# Reading a minibinder's interface with a DUF4488 protein

Target, a DUF4488 domain-containing protein from Bacteroidota: MRNVLLTLIISLAVLPASAQDQHIGTWQNNDNGDIGYVKFNAEGYAWFIINNTPQGGPSFTLDGEQCKMTYTVNYDAVPHTVDFIITSLESGQVVEKQLGIFAFKTDYQTMYLCLDLYRRNRPTTFEEDYTMVLARLWQ

Starting minibinder, 79 residues: SAARAEFERRKYLAETAPGPEEKIKRLYEAVPFVKKNGKKEEFFKFLSRLAEQEPDVAVKVQLYFVMASLKFNSLGDSQ

Folding the sequences together gives this model.
């Protein structure tokens, strides 16, 4: 018996299961003179880049203290969830977490990212005034 | 102007908030107002000053995220 079709199905199933990485890359806001970036790398680091000043990554300075910013995502959640975690490299303690939700347009060139900064709670909906609209930046 | 008076009222209410959670709430809620009324740069400087004075690192981080939100478009900004 030939199993050529079963082999192809197995290969395709493995590829989609490993592709929960649509967030990886640089996402920009290009508003008349106000340019910001949100960046996610494959190693689990995130940056917010404001006025050409990066905040985040594996090492950055926060009031003279060395910190890192990591992230976790959950594509199985509806909406998808993201956590931003700021950790002091000096103490090893988590300084702050920011909880969010995200989604893509169907072409994966636009991300919606919503954070609830003051309640330290995860948003449940994409409120219009508090949902960032980000375009994928091609390198 | 009415926008100037409202902006000053919102800054006053944030500065006199009874605690850091209410302060951040009032600041974050002001973001759509300052975007619509041409007060983004003034508010950014105000937030920067608050962050410099803030002794609690977790609250500083929250202030930095509010400052970041001024530089990103929201769904409501194009309305």
């Amino acid at each position: 018996m030939r199993n050529v079709l079963l082999t192809l199905i197995i290969s395709l199933a493995v590829l989609p299961a490993s592709a929960q990485d649509q967030h990886i890359g640089t996402w920009q806001n290009n508003d008349n003179g106000d340019i910001g970036y949100v960046k996610f790398n494959a190693e689990g680091y995130a940056w917010f880049i404001i006025n050409n000043t990066p905040q985040g990554g594996p090492s950055f300075t926060l009031d003279g203290e060395q910190c890192k910013m990591t992230y976790t995502v959950n594509y199985d959640a509806v909406p998808h969830t993201v956590d931003f975690i700021i950790t002091s490299l000096e103490s090893g303690q988590v300084v702050e977490k920011q909880l969010g939700i995200f989604a893509f347009k169907t072409d994966y060139q636009t991300m919606y990212l919503c954070l609830d900064l003051y309640r330290r709670n995860r948003p449940t909906t994409f409120e219009e005034d508090y949902t960032m609209v980000l375009a994928r930046l091609w390198q | 102007s009415a926008a100037r008076a409202e902006f000053e009222r919102r800054k006053y209410l944030a500065e006199t908030a009874p605690g850091p959670e209410e302060k951040i709430k009032r600041l974050y809620e002001a973001v759509p107002f300052v975007k619509k009324n041409g007060k983004k740069e003034e508010f950014f400087k105000f937030l920067s000053r608050l962050a410099e004075q803030e002794p609690d690192v977790a609250v500083k981080v929250q202030l930095y995220f509010v400052m970041a939100s001024l530089k990103f478009n929201s769904l409501g900004d194009s309305q």

The site spans target strands carrying Phe48, Ile50, Ile86 and Val133, and loops carrying Tyr118 and Asp129. The binder meets it with helices 2 to 4 and a C-terminal loop. All structures and binding outcomes here are computed, with no measured affinities behind them.

Each round is compared with the baseline, the best design so far. Replaced residues belong to the binder, and the partners they touch belong to the target.

## Round 1: Y64E + A68V + F72K

Tyr64 touches Leu62, Ala68 touches Ile50, and Phe72 nestles among Val38, Phe48, Ile50, Met132 and Leu134. What do two charges and a valine do here?

Prediction: They are expected to hurt greatly, and no reliable pose emerges. Burying lysine in Phe72's nonpolar pocket is a plausible cause, though not isolated.

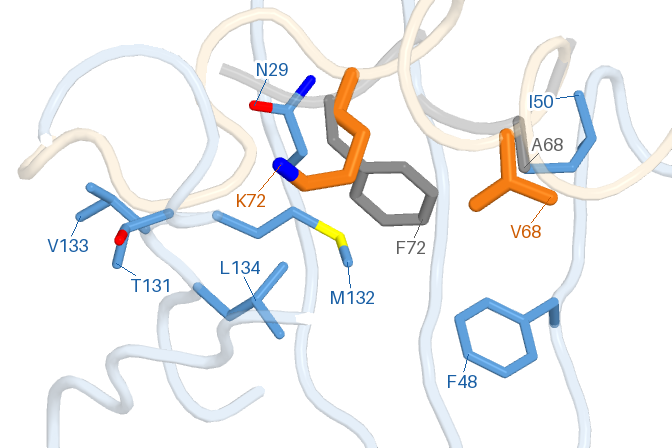
F72K and A68V, laid onto the earlier pose near target Phe48, Ile50 and Met132, with old side chains gray, new ones orange and target residues blue. Here and below, any dashes link polar atoms that lie close in one sampled model; the description keeps to bonds found in a majority of the models.

## Round 2: F44A + S74D

Phe44 grazes Asn51, while Ser74 hydrogen-bonds to the Glu128 backbone and touches Asp129. How do alanine and aspartate fare?

Prediction: Predicted binding is sharply reduced, with no dependable pose. Aspartate may be repelled by its acidic neighbors, and losing Phe44 could loosen the binder's fold.

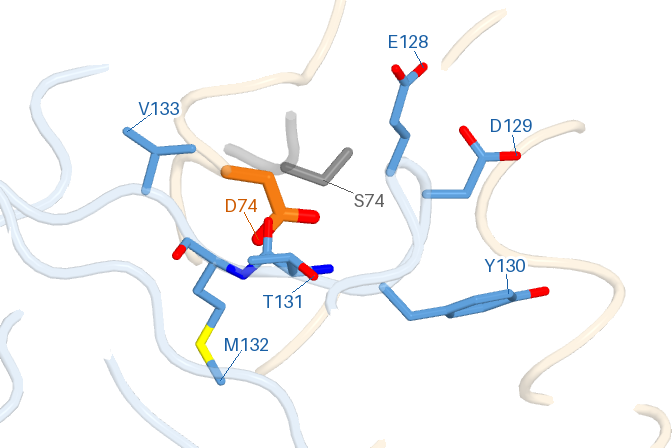
S74D, laid onto the earlier pose beside target Glu128 and Asp129.

## Round 3: V57K + L75I

Val57 rests on Val95. Leu75 contacts Tyr112 and Val133 and forms backbone bonds with Glu128 and Thr131. What follows from adding a charge and moving a branch?

Prediction: Predicted binding is greatly improved, and this becomes the baseline. Lys57 forms a salt bridge with Glu65, while Ile75 keeps leucine's contacts. The bridge is the likelier contributor on this acidic edge.

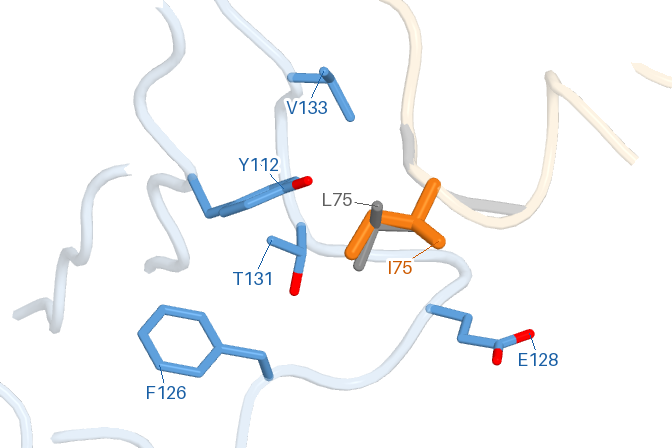
L75I beside target Tyr112, Thr131 and Val133.

## Round 4: I24L + Y28F + A58V

Ile24 brushes Leu117 and Tyr118, Tyr28 lies against Leu117 and Tyr130, and Ala58 touches Glu96. What does a more hydrophobic set do?

Prediction: It is expected to hurt. Leu24 and Phe28 both contact Tyr118, but Val58 only skims the target. Binder Lys57 stops packing against Glu65, and Val61 leaves Ile86, suggesting that valine unsettles helix 4.

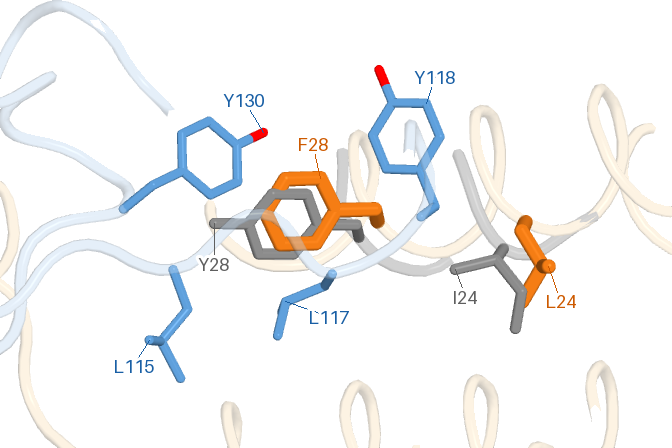
Y28F and I24L near target Leu117, Tyr118 and Tyr130.

## Round 5: K60Q + S74K + I75V

Lys60 pairs with Asp63, while Ser74 and Ile75 hold the Glu128 loop. What happens when one lysine goes, another arrives and residue 75 shrinks?

Prediction: Predicted binding is essentially unchanged, so the baseline stays. Gln60 hydrogen-bonds to Asp63, Lys74 takes over a backbone bond to Thr131, and Val75 moves to Asp129. New salt bridges from binder Lys35 and Lys36 may offset the losses.

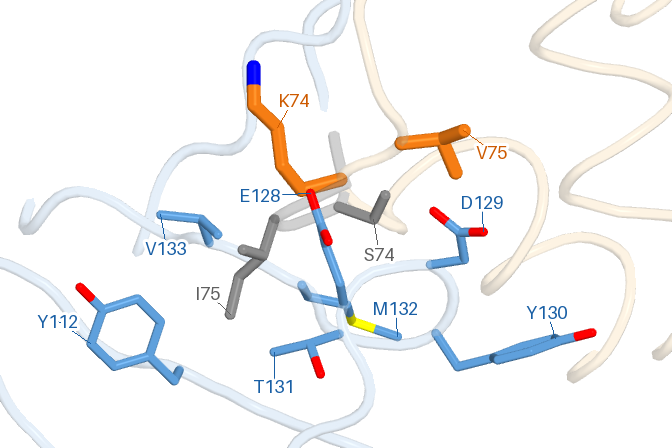
S74K and I75V along target Glu128 to Val133.

## Round 6: I24T + V61N

Ile24 sits at the fringe near Tyr118, and Val61 presses on Ile86 and Glu96. What is the effect of making both polar?

Prediction: Predicted binding is strongly reduced. Thr24 stays peripheral, but Asn61 loses Ile86, and binder Phe65 loses Leu115. An amide probably covers this hydrophobic spot poorly.

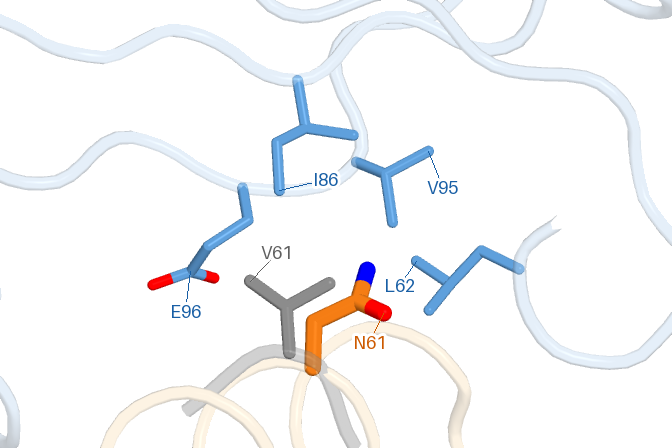
V61N among target Leu62, Ile86 and Glu96.

## Round 7: K40H + Q62W

Lys40 forms a salt bridge with Asp34, and Gln62 touches Glu96. How do two ring-shaped side chains compare?

Prediction: The pair is expected to hurt badly. Trp62 bonds to Glu96 and reaches Tyr118 and Arg119, but His40 has no lasting partner. The pose shifts and binder Val61 leaves Ile86, so tryptophan's extra contacts may cost the overall fit.

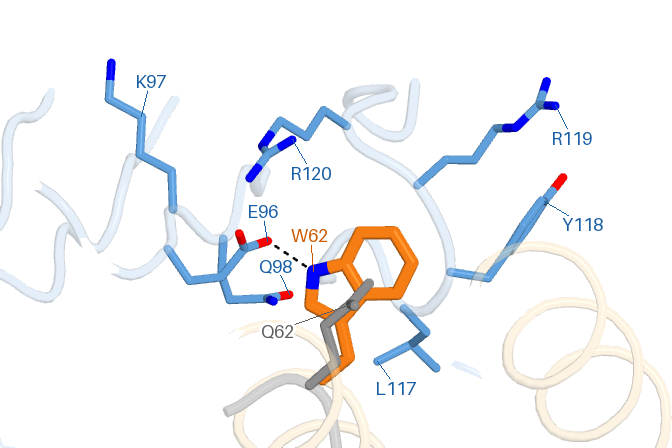
Q62W near target Glu96, Tyr118 and Arg119.

## Round 8: K25Y + Y28F + Q62L

Lys25 leans on Tyr118, Tyr28 on Leu117 and Tyr130, and Gln62 on Glu96. What comes of reducing their polarity?

Prediction: Predicted binding is much reduced. All three replacements keep their partners, so the contacts leave this largely unexplained. Leucine may be a poor neighbor for charged Glu96.

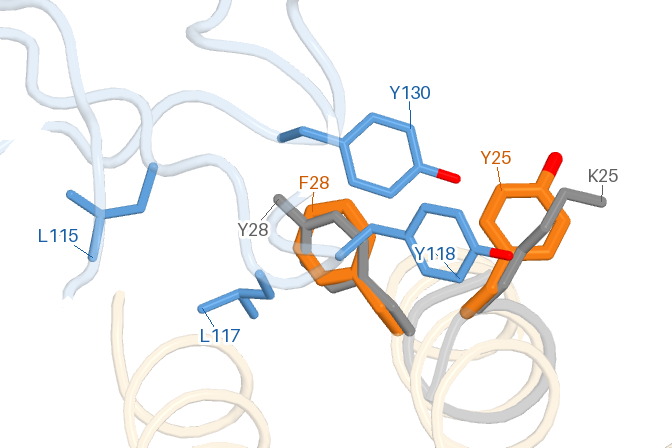
Y28F and K25Y beside target Leu117, Tyr118 and Tyr130.

## Round 9: Y64M + S74I

Tyr64 touches Leu62, and Ser74 bonds to the Glu128 backbone. How do methionine and isoleucine serve?

Prediction: These replacements are expected to hurt. Met64 turns to Gln55. Ile74 spreads across Asp129, Tyr130 and Thr131 but loses the hydrogen bond, which packing alone may not repay.

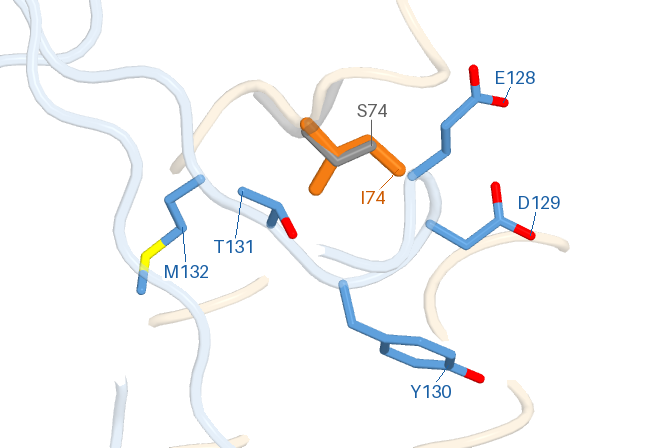
S74I against target Asp129, Tyr130 and Thr131.

## Round 10: Q62M + S74D

Gln62 adjoins Glu96, and Ser74 sits by Glu128 and Asp129. What does aspartate do when paired with methionine?

Prediction: Predicted binding is heavily reduced. Met62 adds contact with Arg120, and Asp74 bonds to the Met132 backbone instead of Glu128. Charge repulsion fits both aspartate variants, although Met62 may share the blame.

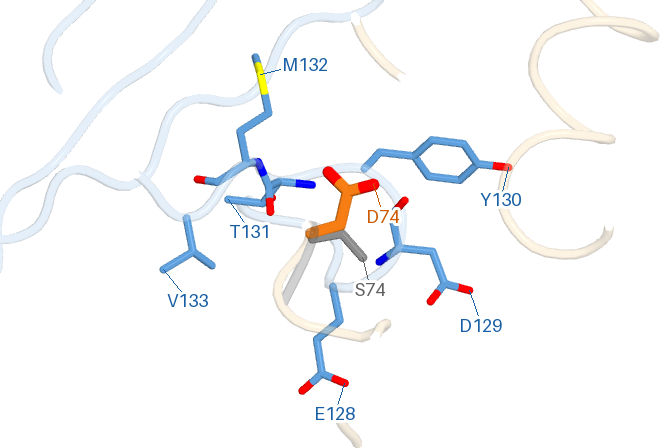
S74D near target Glu128, Asp129 and Met132.

## Round 11: K25I + F65R + F72L

Lys25 touches Tyr118, Phe65 covers Phe48, Ile86 and Leu115, and Phe72 fills the pocket by Val38 and Met132. What happens when all three change?

Prediction: A large reduction in binding is predicted, and the model finds no convincing pose. Arginine probably clashes with the nonpolar patch, and leucine may underfill the pocket.

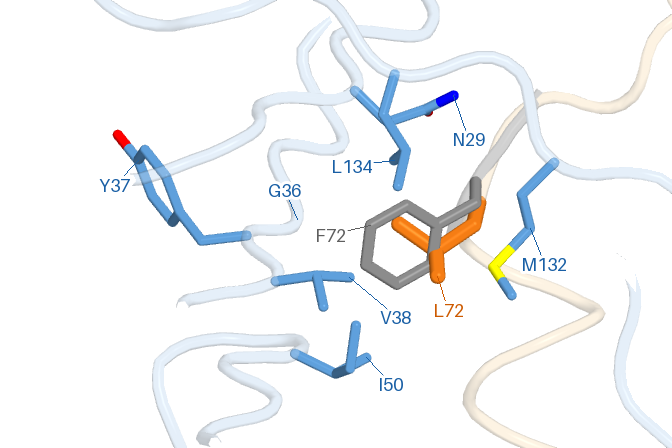
F72L by target Val38, Ile50, Met132 and Leu134.

## Round 12: E21M + K57R + V61N

Glu21 touches Tyr118 and Arg119, Lys57 pairs with Glu65, and Val61 contacts Ile86. How does this combination fare?

Prediction: It is expected to hurt severely, leaving the pose uncertain. Arginine preserves the positive charge, so suspicion falls more on Asn61, shared with round 6.

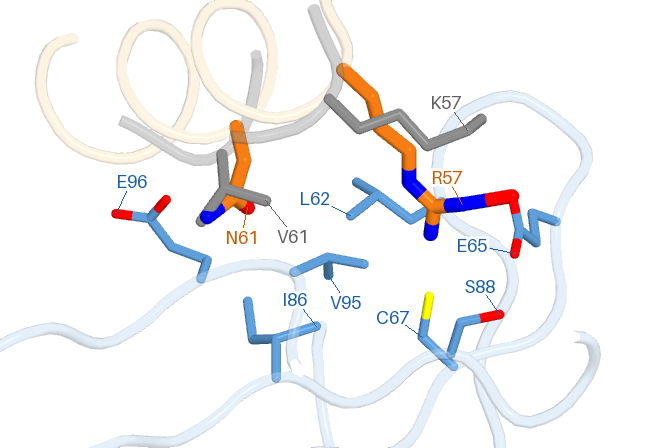
K57R and V61N near target Glu65, Ile86 and Glu96.

## Round 13: K25R + K71Y + I75A

Lys25 touches Tyr118, Lys71 contacts Ile50 and Asn29, and Ile75 reaches Tyr112 and Val133. What do two larger side chains and a smaller one bring?

Prediction: Predicted binding is greatly reduced. Arg25 and Tyr71 keep their partners. Ala75 retains its backbone bonds but loses Tyr112 and Val133, and binder Ser74 releases Glu128. Since Val75 is tolerated in round 5, lost charge near target Asp34 may matter too.

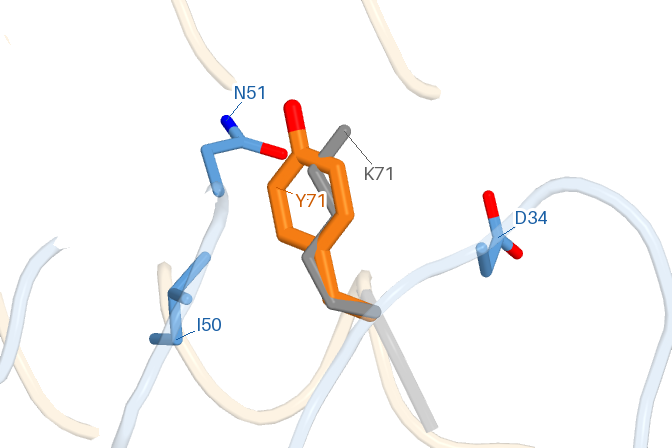
K71Y beside target Asp34, Ile50 and Asn51.

## Round 14: I24L + Y28I

Ile24 skims Leu117 and Tyr118, while Tyr28 contacts Leu117 and Tyr130. Does the ring matter?

Prediction: Predicted binding is about level, and the baseline stands. Leu24 remains marginal, while Ile28 keeps both partners and adds Tyr118. Aliphatic packing apparently suffices here.

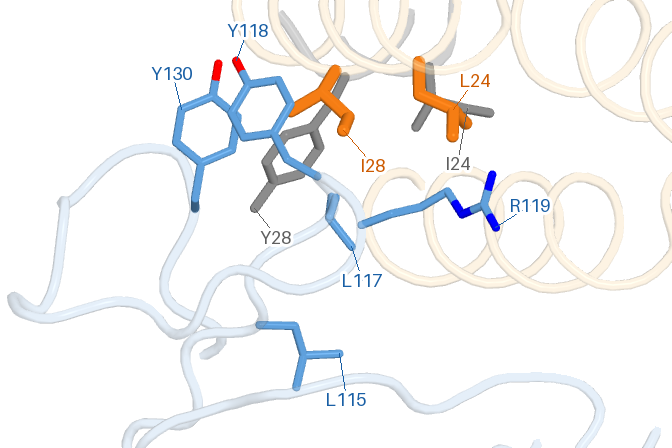
Y28I and I24L near target Leu117, Tyr118 and Tyr130.

## Round 15: T16A + S74T

Thr16 has no stable target contact, and Ser74 bonds to the Glu128 backbone. What does trimming one and adding a methyl to the other do?

Prediction: The pair is expected to help and is carried forward. Ala16 stays off the interface. Thr74 keeps the hydrogen bond and adds packing on Tyr130 and Thr131, probably combining serine's polarity with isoleucine's reach.

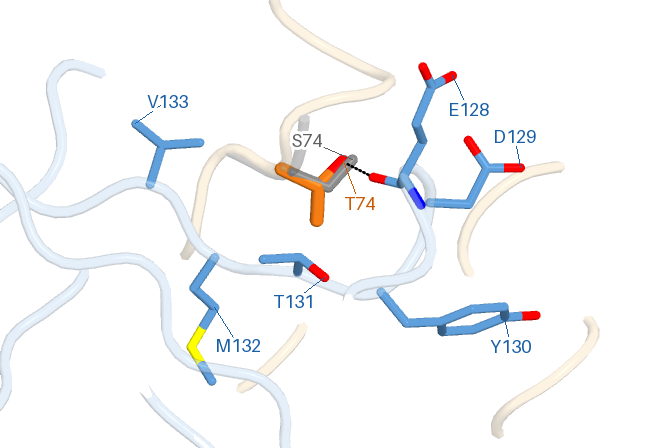
S74T beside target Glu128, Tyr130 and Thr131.

## Round 16: K25L + T74N

Lys25 rests on Tyr118, and Thr74 bonds to Glu128 while packing along its loop. Can leucine and asparagine stand in?

Prediction: Predicted binding is reduced. Leu25 still touches Tyr118, while Asn74 trades the Glu128 bond for backbone bonds to Asp129 and Met132. A hydroxyl may fit this loop better than an amide.

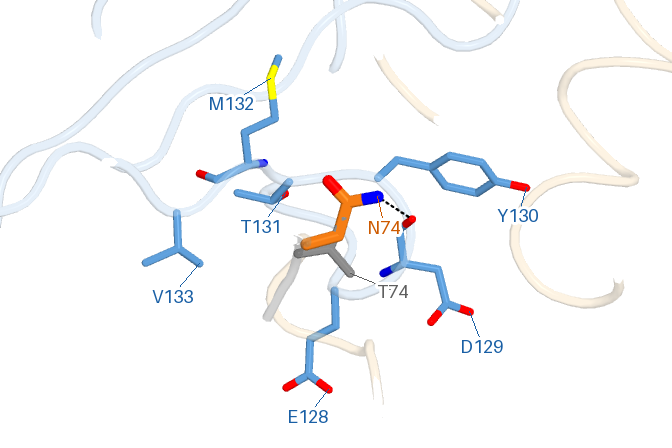
T74N near target Glu128, Asp129 and Met132.

## Round 17: V34A + Y64G + A68I

Val34 has no regular target partner, Tyr64 touches Ile50 and Leu62, and Ala68 touches Ile49. What does redistributing bulk do?

Prediction: Predicted binding is improved, giving a new baseline. Ala34 and Gly64 make no lasting contacts, but Ile68 meets Phe48. Binder Phe44 now reaches Ile50, and Lys57 also pairs with Asp63. Removing tyrosine may make room for this repacking, though no replacement is isolated.

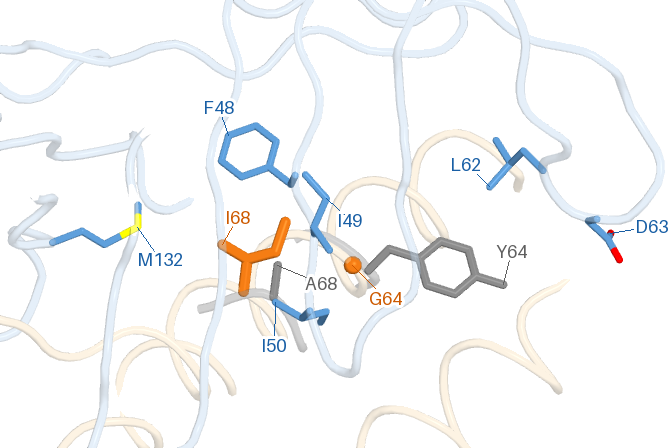
A68I and Y64G near target Phe48, Ile50 and Leu62.

## Round 18: P20D + K57F

Pro20 lies off the interface, and Lys57 bridges to Asp63 and Glu65. How do aspartate and phenylalanine compare?

Prediction: They are expected to hurt. Asp20 finds no partner. Phe57 adds contacts with Cys67 and Val95 but forfeits both salt bridges, suggesting that charge matters more here than bulk.

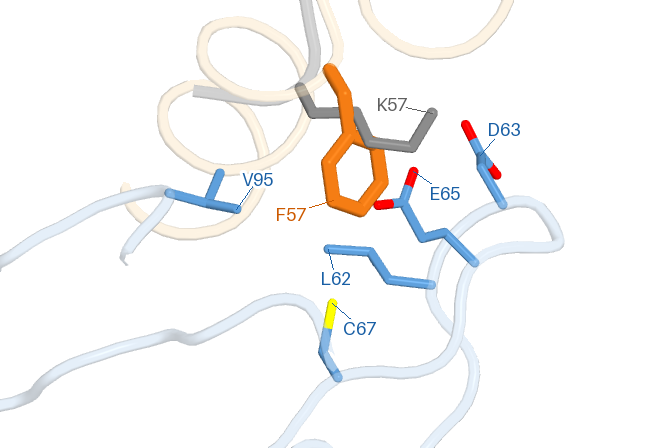
K57F among target Asp63, Glu65, Cys67 and Val95.

## What this target wants

The best design comes from round 17 and carries T16A + V34A + V57K + Y64G + A68I + S74T + L75I. Its modelled interface is confident, and predicted binding is greatly improved over the start.

Final sequence: SAARAEFERRKYLAEAAPGPEEKIKRLYEAVPFAKKNGKKEEFFKFLSRLAEQEPDKAVKVQLGFVMISLKFNTIGDSQ

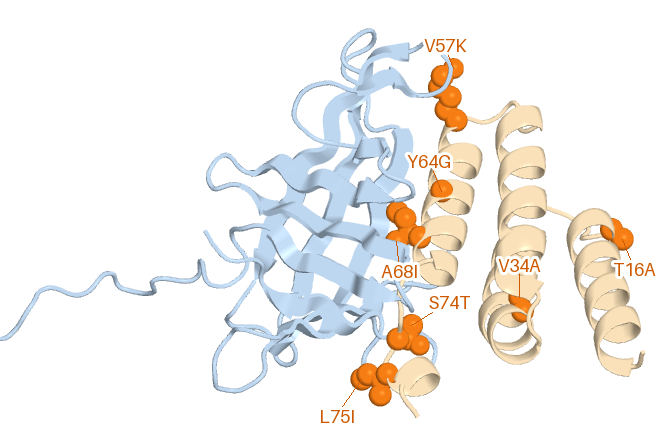
The final complex, with the target pale blue, the binder pale orange and side chains that differ from the start as orange spheres.

The predictions favor a hydrophobic center: binder Val61 on Ile86, Phe65 and Ile68 on Phe48, and Phe72 in the pocket by Val38 and Met132. Around it, they favor lysines at binder positions 40 and 71 facing Asp34, and at 57 facing Asp63 and Glu65.

In the binder's C-terminal loop, they favor a small hydroxyl side chain at 74, preferably threonine, and a branched hydrophobe at 75 with backbone bonds to Glu128 and Thr131. Binder position 28 accepts tyrosine or isoleucine, and 64 can do without a side chain when 68 is isoleucine.

The predictions argue against polar or charged residues at binder positions 61, 65 and 72, aspartate at 74, and hydrophobic replacements for Gln62. Because every round combines replacements, these preferences are inferences from patterns across variants.